# Single edits to a nanobody against TsgA13

The target is the putative ABC transporter glucose-binding protein TsgA13 of Haloferax volcanii: TGGDTGDTDDTEASETTASEGTTSGTTTGDVETTDGGGPSEGETVNAAWVYISEIGDLGWSWAHDQARQAVDEQYDWLETEYTEAVAPSDSERVFEQYAQGDVDVIFGTTFGYQDPMYAVAEDYPDTVFEHATGYRTRENMGRYMGRIYEPRYLAGQATGMVTENNTIGYVAAFPIPEVVRSINAMALGARSVNPEATFKVRWVNAWFDPPTAREAANALIDEGCDVIAQEQDSPAAVRAASDAGVWTSGYNAPMGQFGGENYLISPIWDWTEFYGPTLESLHEGSWEADAFWGGMETGVPMLDEWGPNVSQEVKDQVAATEEQILNDELDVWAGSAFEGESDEFLFQEMSSFVEGVEGEVPS

The starting binder is a 123-residue nanobody: EVQLVESGGGLVQPGGSLRLSCAASGFIFQGYRMYWVRQAPGKGLEWVSEISTYSSLTKYADSVEGRFTISRDNAKNTLYLQMNSLRPEDTAVYYCAKGKTWYNWGSGDFDSRGQGTLVTVSS

Predicted structure:
Amino acid sequence: TGGDTGDTDDTEASETTASEGTTSGTTTGDVETTDGGGPSEGETVNAAWVYISEIGDLGWSWAHDQARQAVDEQYDWLETEYTEAVAPSDSERVFEQYAQGDVDVIFGTTFGYQDPMYAVAEDYPDTVFEHATGYRTRENMGRYMGRIYEPRYLAGQATGMVTENNTIGYVAAFPIPEVVRSINAMALGARSVNPEATFKVRWVNAWFDPPTAREAANALIDEGCDVIAQEQDSPAAVRAASDAGVWTSGYNAPMGQFGGENYLISPIWDWTEFYGPTLESLHEGSWEADAFWGGMETGVPMLDEWGPNVSQEVKDQVAATEEQILNDELDVWAGSAFEGESDEFLFQEMSSFVEGVEGEVPS
Amino acid sequence: EVQLVESGGGLVQPGGSLRLSCAASGFIFQGYRMYWVRQAPGKGLEWVSEISTYSSLTKYADSVEGRFTISRDNAKNTLYLQMNSLRPEDTAVYYCAKGKTWYNWGSGDFDSRGQGTLVTVSS
Repeated sequence: TGGDTGDTDDTEASETTASEGTTSGTTTGDVETTDGGGPSEGETVNAAWVYISEIGDLGWSWAHDQARQAVDEQYDWLETEYTEAVAPSDSERVFEQYAQGDVDVIFGTTFGYQDPMYAVAEDYPDTVFEHATGYRTRENMGRYMGRIYEPRYLAGQATGMVTENNTIGYVAAFPIPEVVRSINAMALGARSVNPEATFKVRWVNAWFDPPTAREAANALIDEGCDVIAQEQDSPAAVRAASDAGVWTSGYNAPMGQFGGENYLISPIWDWTEFYGPTLESLHEGSWEADAFWGGMETGVPMLDEWGPNVSQEVKDQVAATEEQILNDELDVWAGSAFEGESDEFLFQEMSSFVEGVEGEVPS
Repeated sequence: EVQLVESGGGLVQPGGSLRLSCAASGFIFQGYRMYWVRQAPGKGLEWVSEISTYSSLTKYADSVEGRFTISRDNAKNTLYLQMNSLRPEDTAVYYCAKGKTWYNWGSGDFDSRGQGTLVTVSS
């Protein structure tokens, strides 16, 4: 059967491109297939996670590992293990080591793992592979990601309501469609409640670089930003904003302890809502490679708890808008240059800022 | 402010069934794990069941597993407990409780509970 994937190579960095999931076959009937690999029904499942950074980063890898811990606690038929701080250049070796062992499913948690995992999945068809943030698949290799731009929009509303200077700083990773999409969604959210709000962006050119992220946050504050948002795999920008007494919105993980009195709210991930069902399907023998793309309706992308000093007015506004998103009544992109664009465009081609974001996306 | 209002308790014979409900307000319901806990006469609080934010994970005390089913309807801000094959030892006041966080699954930590609904299992 042709579980073919498109030839949509993106290089290296953890980025989300347009969904390319495909499946197919010409065979019908009652033939039981194990095309996706994995254990037989009812057997122990051995699962491994490969992380780009340390699980104590309190960011992207932390969020995935909280979900690993949750499923490990939940299921007596599941055994879990992980390898952290695996650079993409080392990842093929790590995937091969797991596939050669007793591991039934391997979760690769960063975009840079795409080509290494894709290659290893071809050689180990009885092993299941799941790739976060990517767009390539095989019969035994699925992919998964969440529509984080939905809670980004909501956090954006909060930033727009609390700013007094109408200037919000965004400490960004890379000028790729994934990050541009998040910046734009946050700006649209802020401007939906405060048309005067503007965003200043500083590019760290890394997912994880706490010193550089801290310096970027401080530079934005020095430029007059009274709210700092960020897209980093650490809490460094949030800590910098807190140290300066500036409102702050984090990313990936709950960051209230780092934002303290100035914490607003963060778009975060609850990967248990993906890993639970996925591991159950492996245990039941029903797993199939798929292209998971879940919004807030799935519980995977979500908002953290509000900071201690956030007003009820802000909370009420965000709650009302969240209800619209959950009921499919709000198009985040409505009224913007991107209204009506396909999911593929949003993933692969968004390379310019919406109104209210200063400057241009670097090329 | 968090409000949790349980209902559905009553008198039932051994082997019978009841369905408890909990209406939640004052917080973003779908952002929190939810619990059922109970207190038998003269006893402390006993954890009964836990459900994740979107129901992907459920967990039960050994004493009720296979007989009780926790569920939630996030659109209606309501938590449920279906209790089947009830036994006299299930007699208790049942409380709906809000978890402290979405993470730390299995910790048993909660920060708010309702006033409870009495379930009496007796012939």

Numbering is sequential along each chain and follows no antibody scheme. All structures and binding outcomes are computational estimates, and none has been measured.

The site on the target is largely helical and rich in acidic residues. In the binder's CDR2, S52, T53, Y54 and S56 hydrogen-bond to target E273, L57 lies against target A70, Q74, Y75 and T272, and K59 forms a salt bridge with target E73. CDR3 contributes the aromatic residues W102, Y103 and W105, while CDR1 reaches target E305, E322 and L326. Each round edits the parent, meaning the best design so far, and is judged against it.

## 1. W105H

Given W105H, predicted binding to the target drops. In the parent, this CDR3 tryptophan rests against target A70 and E73 and hydrogen-bonds to target Q74. Histidine offers a smaller, more polar ring that may cover this helix less well, but the variant cannot be placed reliably, so its contacts are unknown. The parent stands.

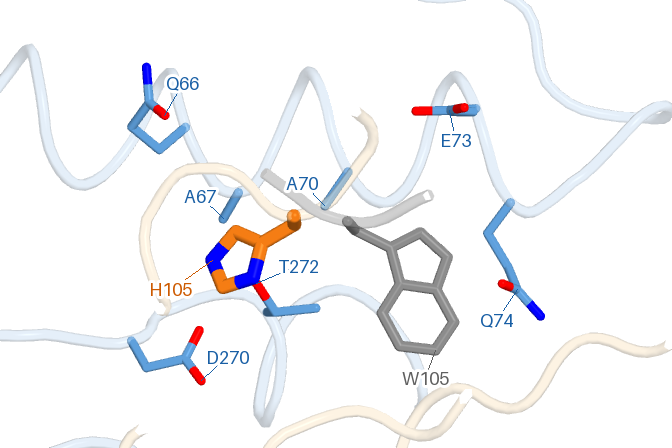
W105H, with the old side chain in gray, the new one in orange and target residues, including A70, E73 and Q74, in blue. Each close-up shows one of several predicted models, with close polar atoms joined by dashes; some don't hold up in repeat predictions, and the text doesn't count them.

## 2. S55A

S55A is computed to be unfavorable for binding. The CDR2 serine only grazes target E273, and the alanine variant has no dependable modelled position. Losing so marginal a contact does not readily explain the result, and the edit is dropped.

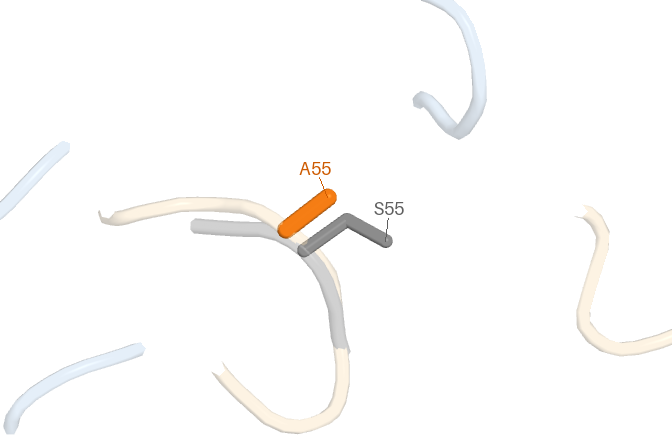
S55A, with no target residue near enough to be drawn.

## 3. W105Y

For the W105Y variant, the predicted strength of binding shrinks. Tyrosine remains aromatic and can donate a hydrogen bond, but its shape and donor position differ from tryptophan's and may fit target A70, E73 and Q74 less well. The modelled complex is too uncertain to confirm this, and the binder keeps W105.

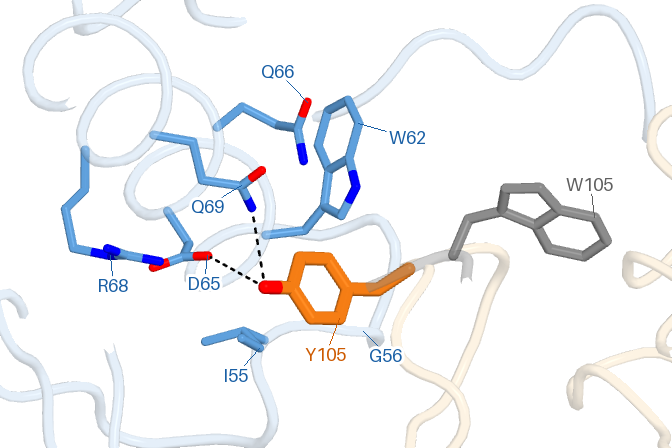
W105Y, with the old binder laid onto the new pose, beside target residues including W62, D65, Q66 and Q69.

## 4. S55G

According to the prediction, S55G makes the binder better at holding the target. Glycine, like serine, scarcely meets target E273, so the contacts do not explain the gain. Glycine permits backbone angles that are costly for both serine and alanine, and it may ease the CDR2 turn. S55G enters the parent.

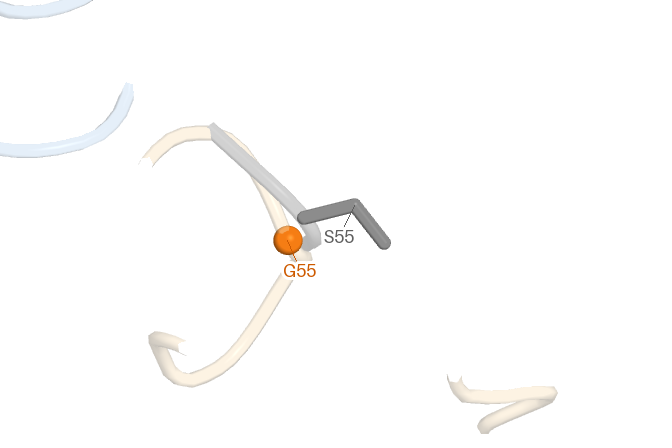
S55G, with no target residue within drawing distance.

## 5. T58L

For the T58L variant, predicted affinity falls far below the parent's. Binder T58 hydrogen-bonds to target Q74 through its backbone, which leucine could in principle also do, yet the variant yields no trustworthy placement. One possibility is that the β-branched threonine supports the local conformation of CDR2. The edit is discarded.

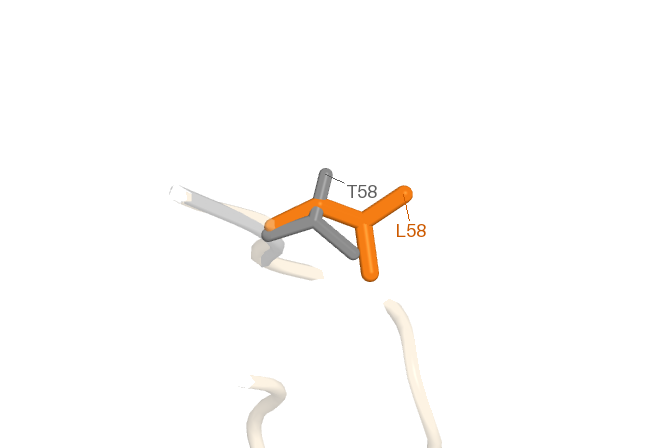
T58L, with the old binder laid onto the new pose and no target residue close enough to show.

## 6. Q30Y

For Q30Y, the model expects binding to hold about level. The CDR1 glutamine hydrogen-bonds to target E322, and tyrosine keeps such a bond while also lying against that residue. Elsewhere, binder W102 loses its contact with target Q66. These changes may offset each other, and the parent is retained.

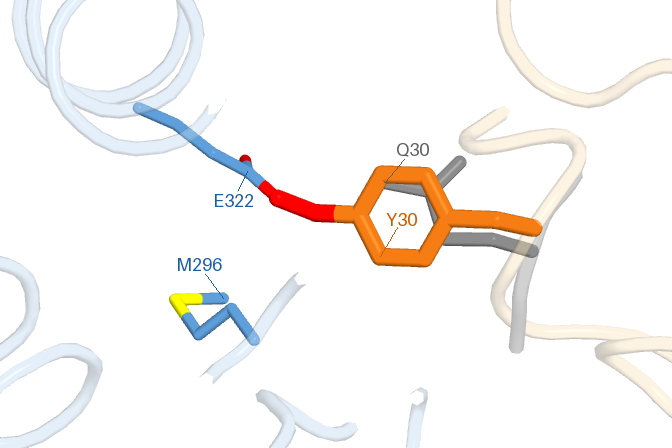
Q30Y beside target M296 and E322.

## 7. Q30H

Given Q30H, modelled binding to the target rises. Histidine hydrogen-bonds to target E322, as both glutamine and tyrosine do, so the bond alone cannot explain the advantage. A compact ring may present the donor to the carboxylate with better geometry. H30 joins G55 in the parent.

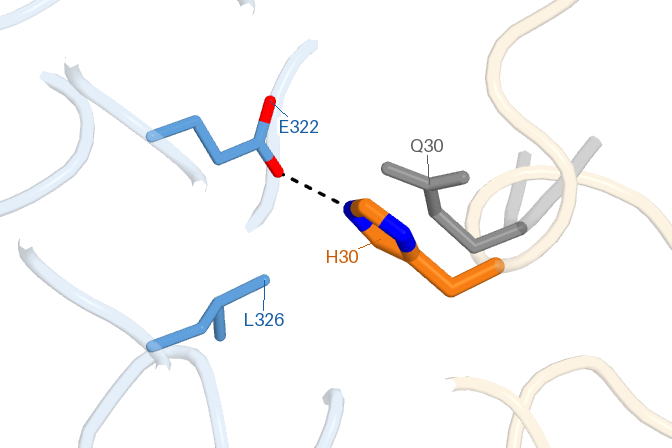
Q30H beside target E322 and L326.

## 8. G31V

G31V is predicted to be unfavorable for binding. Where the CDR1 glycine only brushes target M302, valine packs against it. Binder I28, H30 and W102 also gain contacts with target W306, E322 and A63, respectively. However, binder T53 loses its backbone hydrogen bond to target E273, and binder Y103 leaves target Q66. Accommodating a β-branched side chain may cost more than the new packing returns. The parent is unchanged.

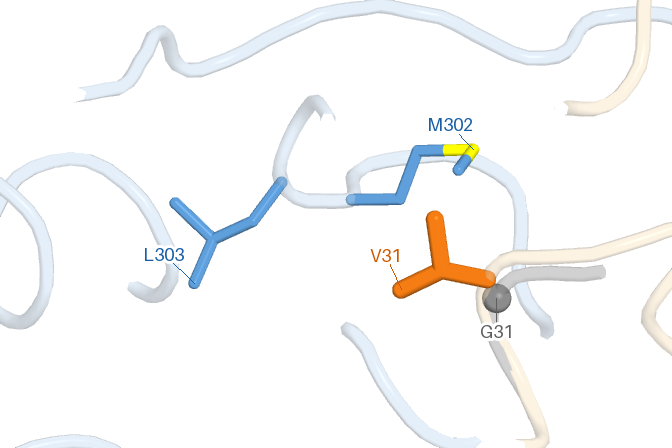
G31V beside target M302 and L303.

## 9. G31M

For the G31M variant, the computed strength of binding persists at about the parent's level. The flexible methionine extends along target M302, D304 and E305, well beyond glycine's reach. Binder W102 gains packing against target A63 and A67 and a hydrogen bond to the backbone of target W269. The backbone bond from binder T53 to target E273 is again lost, so that loss alone is unlikely to explain the valine result. The edit is not kept.

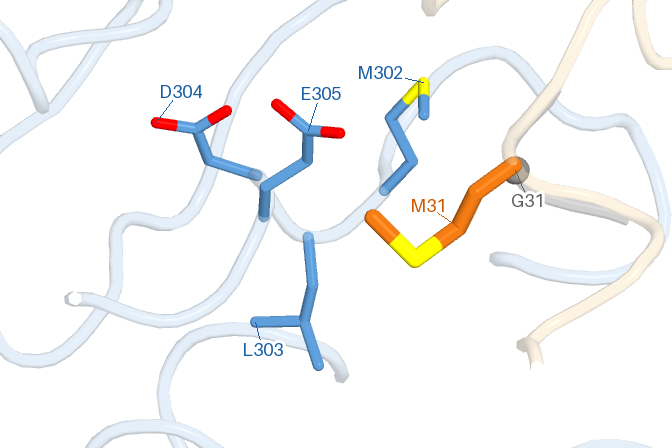
G31M beside target M302, L303, D304 and E305.

## 10. G31S

According to the prediction, G31S leaves the binder about as good at holding the target as before. Serine adds little to glycine's contact, only skimming target M302 and L303. Binder W102 gains contacts with target A67 and T272 and the bond to the target W269 backbone, while binder Y103 loses target Q66. These adjustments bring no clear benefit, and the parent stays.

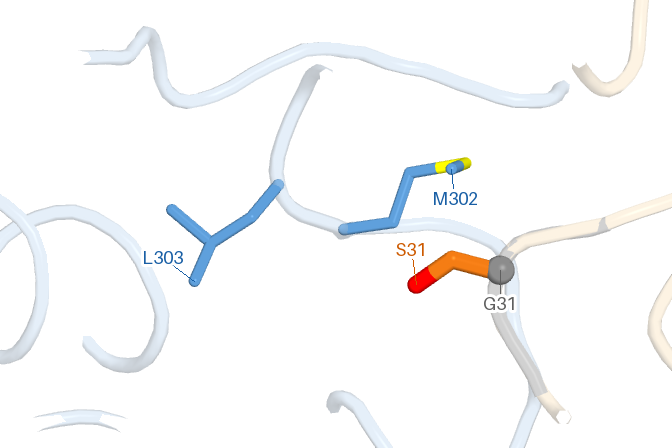
G31S beside target M302 and L303.

## 11. G31Y

For the G31Y variant, predicted affinity rises relative to the parent. In place of glycine's glancing contact, tyrosine lies against target M302, L303 and E322 and hydrogen-bonds to E322. Binder W102 gains target A63, A67 and the W269 backbone bond, and binder Y103 loses target Q66.

The same W102 gains accompany methionine without benefit. Tyrosine's advantage therefore plausibly comes from pairing a ring for the hydrophobic patch with a hydroxyl for the neighboring acid, while sparing the backbone bond of binder T53. G31Y is carried forward.

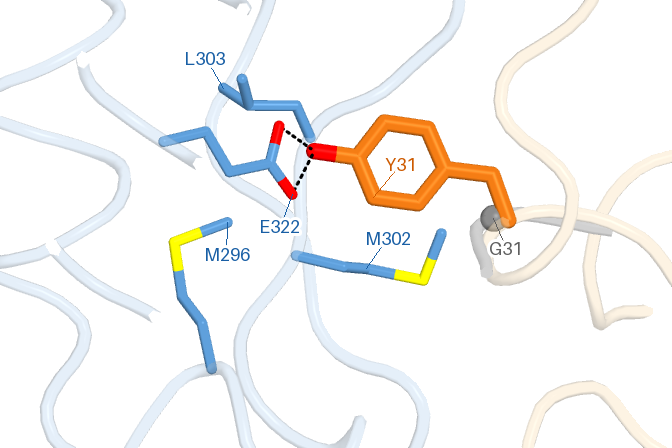
G31Y beside target M296, M302, L303 and E322.

## 12. W105R

For W105R, the model expects binding to fall. Arginine keeps the contact with target A70, trades the hydrogen bond to target Q74 for bonds to Q66 and Q69, and forms a salt bridge with target E73. Binder K59 loses its own bridge to E73, which suggests that the two cations compete.

Binder Y32 also loses its packing against target E305, and the backbone bond of binder S56 moves from target E273 to Y75. New CDR2 bonds to target G25 and T28 apparently do not compensate. The parent keeps its tryptophan.

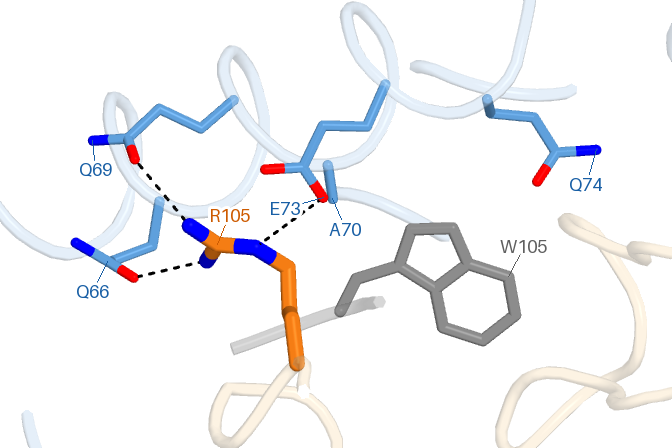
W105R beside target Q66, Q69, A70, E73 and Q74.

## 13. W105L

Given W105L, predicted binding drops sharply. Leucine is hydrophobic, but it has neither the broad face that tryptophan lays on target A70 and E73 nor a side-chain donor for target Q74. No reliable arrangement emerges for the variant, so it can only be inferred that hydrophobicity is insufficient here. The edit is set aside.

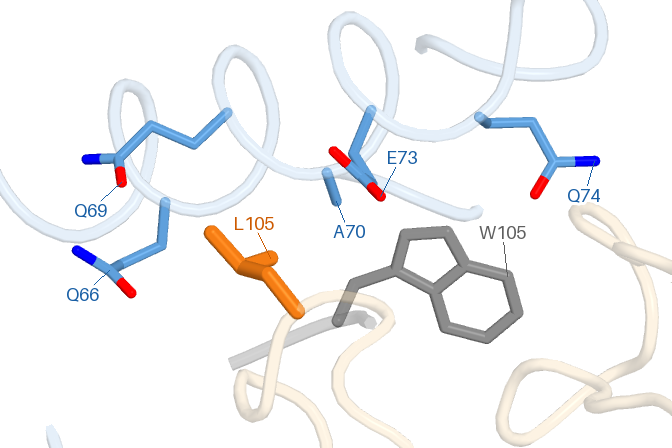
W105L beside target Q66, Q69, A70, E73 and Q74.

## 14. W105H

W105H, now made in a parent carrying H30, Y31 and G55, is computed to be strongly unfavorable. Histidine hydrogen-bonds to target Q69 and E73 and lies against Q69 and A70, but the bond to Q74 is gone and the binder shifts.

Binder Y31 loses its bond to target E322, and binder Y54 loses both its bond to the target M296 backbone and its packing against E297. New contacts link binder R19 to target S14 and binder S56 to the target T272 backbone. Such distant changes suggest that tryptophan helps to position the whole binder. The parent stands.

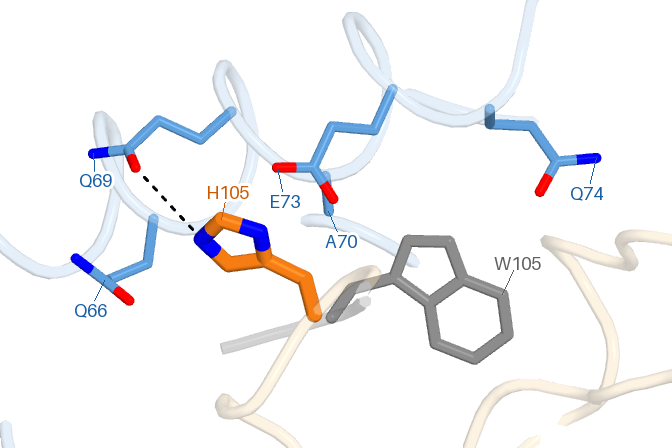
W105H beside target Q66, Q69, A70, E73 and Q74.

## The resulting design and the preferences of the site

The best design carries Q30H, G31Y and S55G: EVQLVESGGGLVQPGGSLRLSCAASGFIFHYYRMYWVRQAPGKGLEWVSEISTYGSLTKYADSVEGRFTISRDNAKNTLYLQMNSLRPEDTAVYYCAKGKTWYNWGSGDFDSRGQGTLVTVSS

It is predicted to bind far better than the starting design, although its modelled interface is only moderately certain.

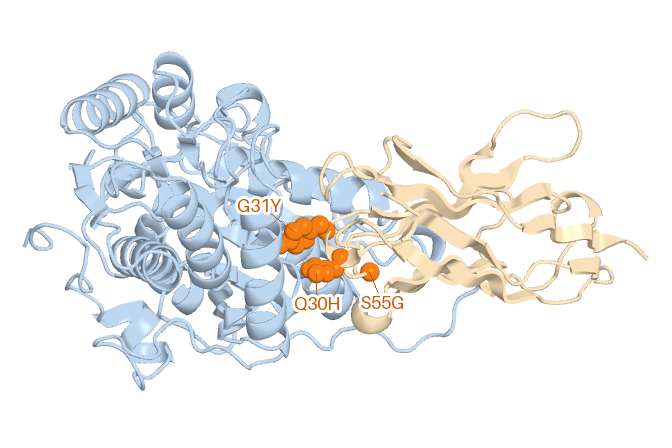
The whole final complex, with the target in pale blue, the binder in pale orange and the side chains that differ from the start as orange spheres.

The predictions favor a binder that meets this acidic surface with hydrogen-bond donors and aromatic rings. In CDR2, S52, T53, Y54 and S56 surround target E273, L57 supplies hydrophobic packing, and K59 pairs with target E73. Glycine is preferred to serine or alanine at binder position 55, and threonine is much preferred to leucine at 58.

In CDR1, the predictions favor histidine at 30 and tyrosine at 31, both bonding to target E322, with the tyrosine also covering target M302 and L303. Added contact alone is not enough at 31, where methionine brings no expected gain and valine a loss.

In CDR3, W102 lies against target W269, D270 and M302, and Y103 against target W62 and P254, although neither is varied here. At binder position 105, the predictions favor keeping tryptophan against target A70, E73 and Q74, and avoiding histidine, tyrosine, arginine and leucine.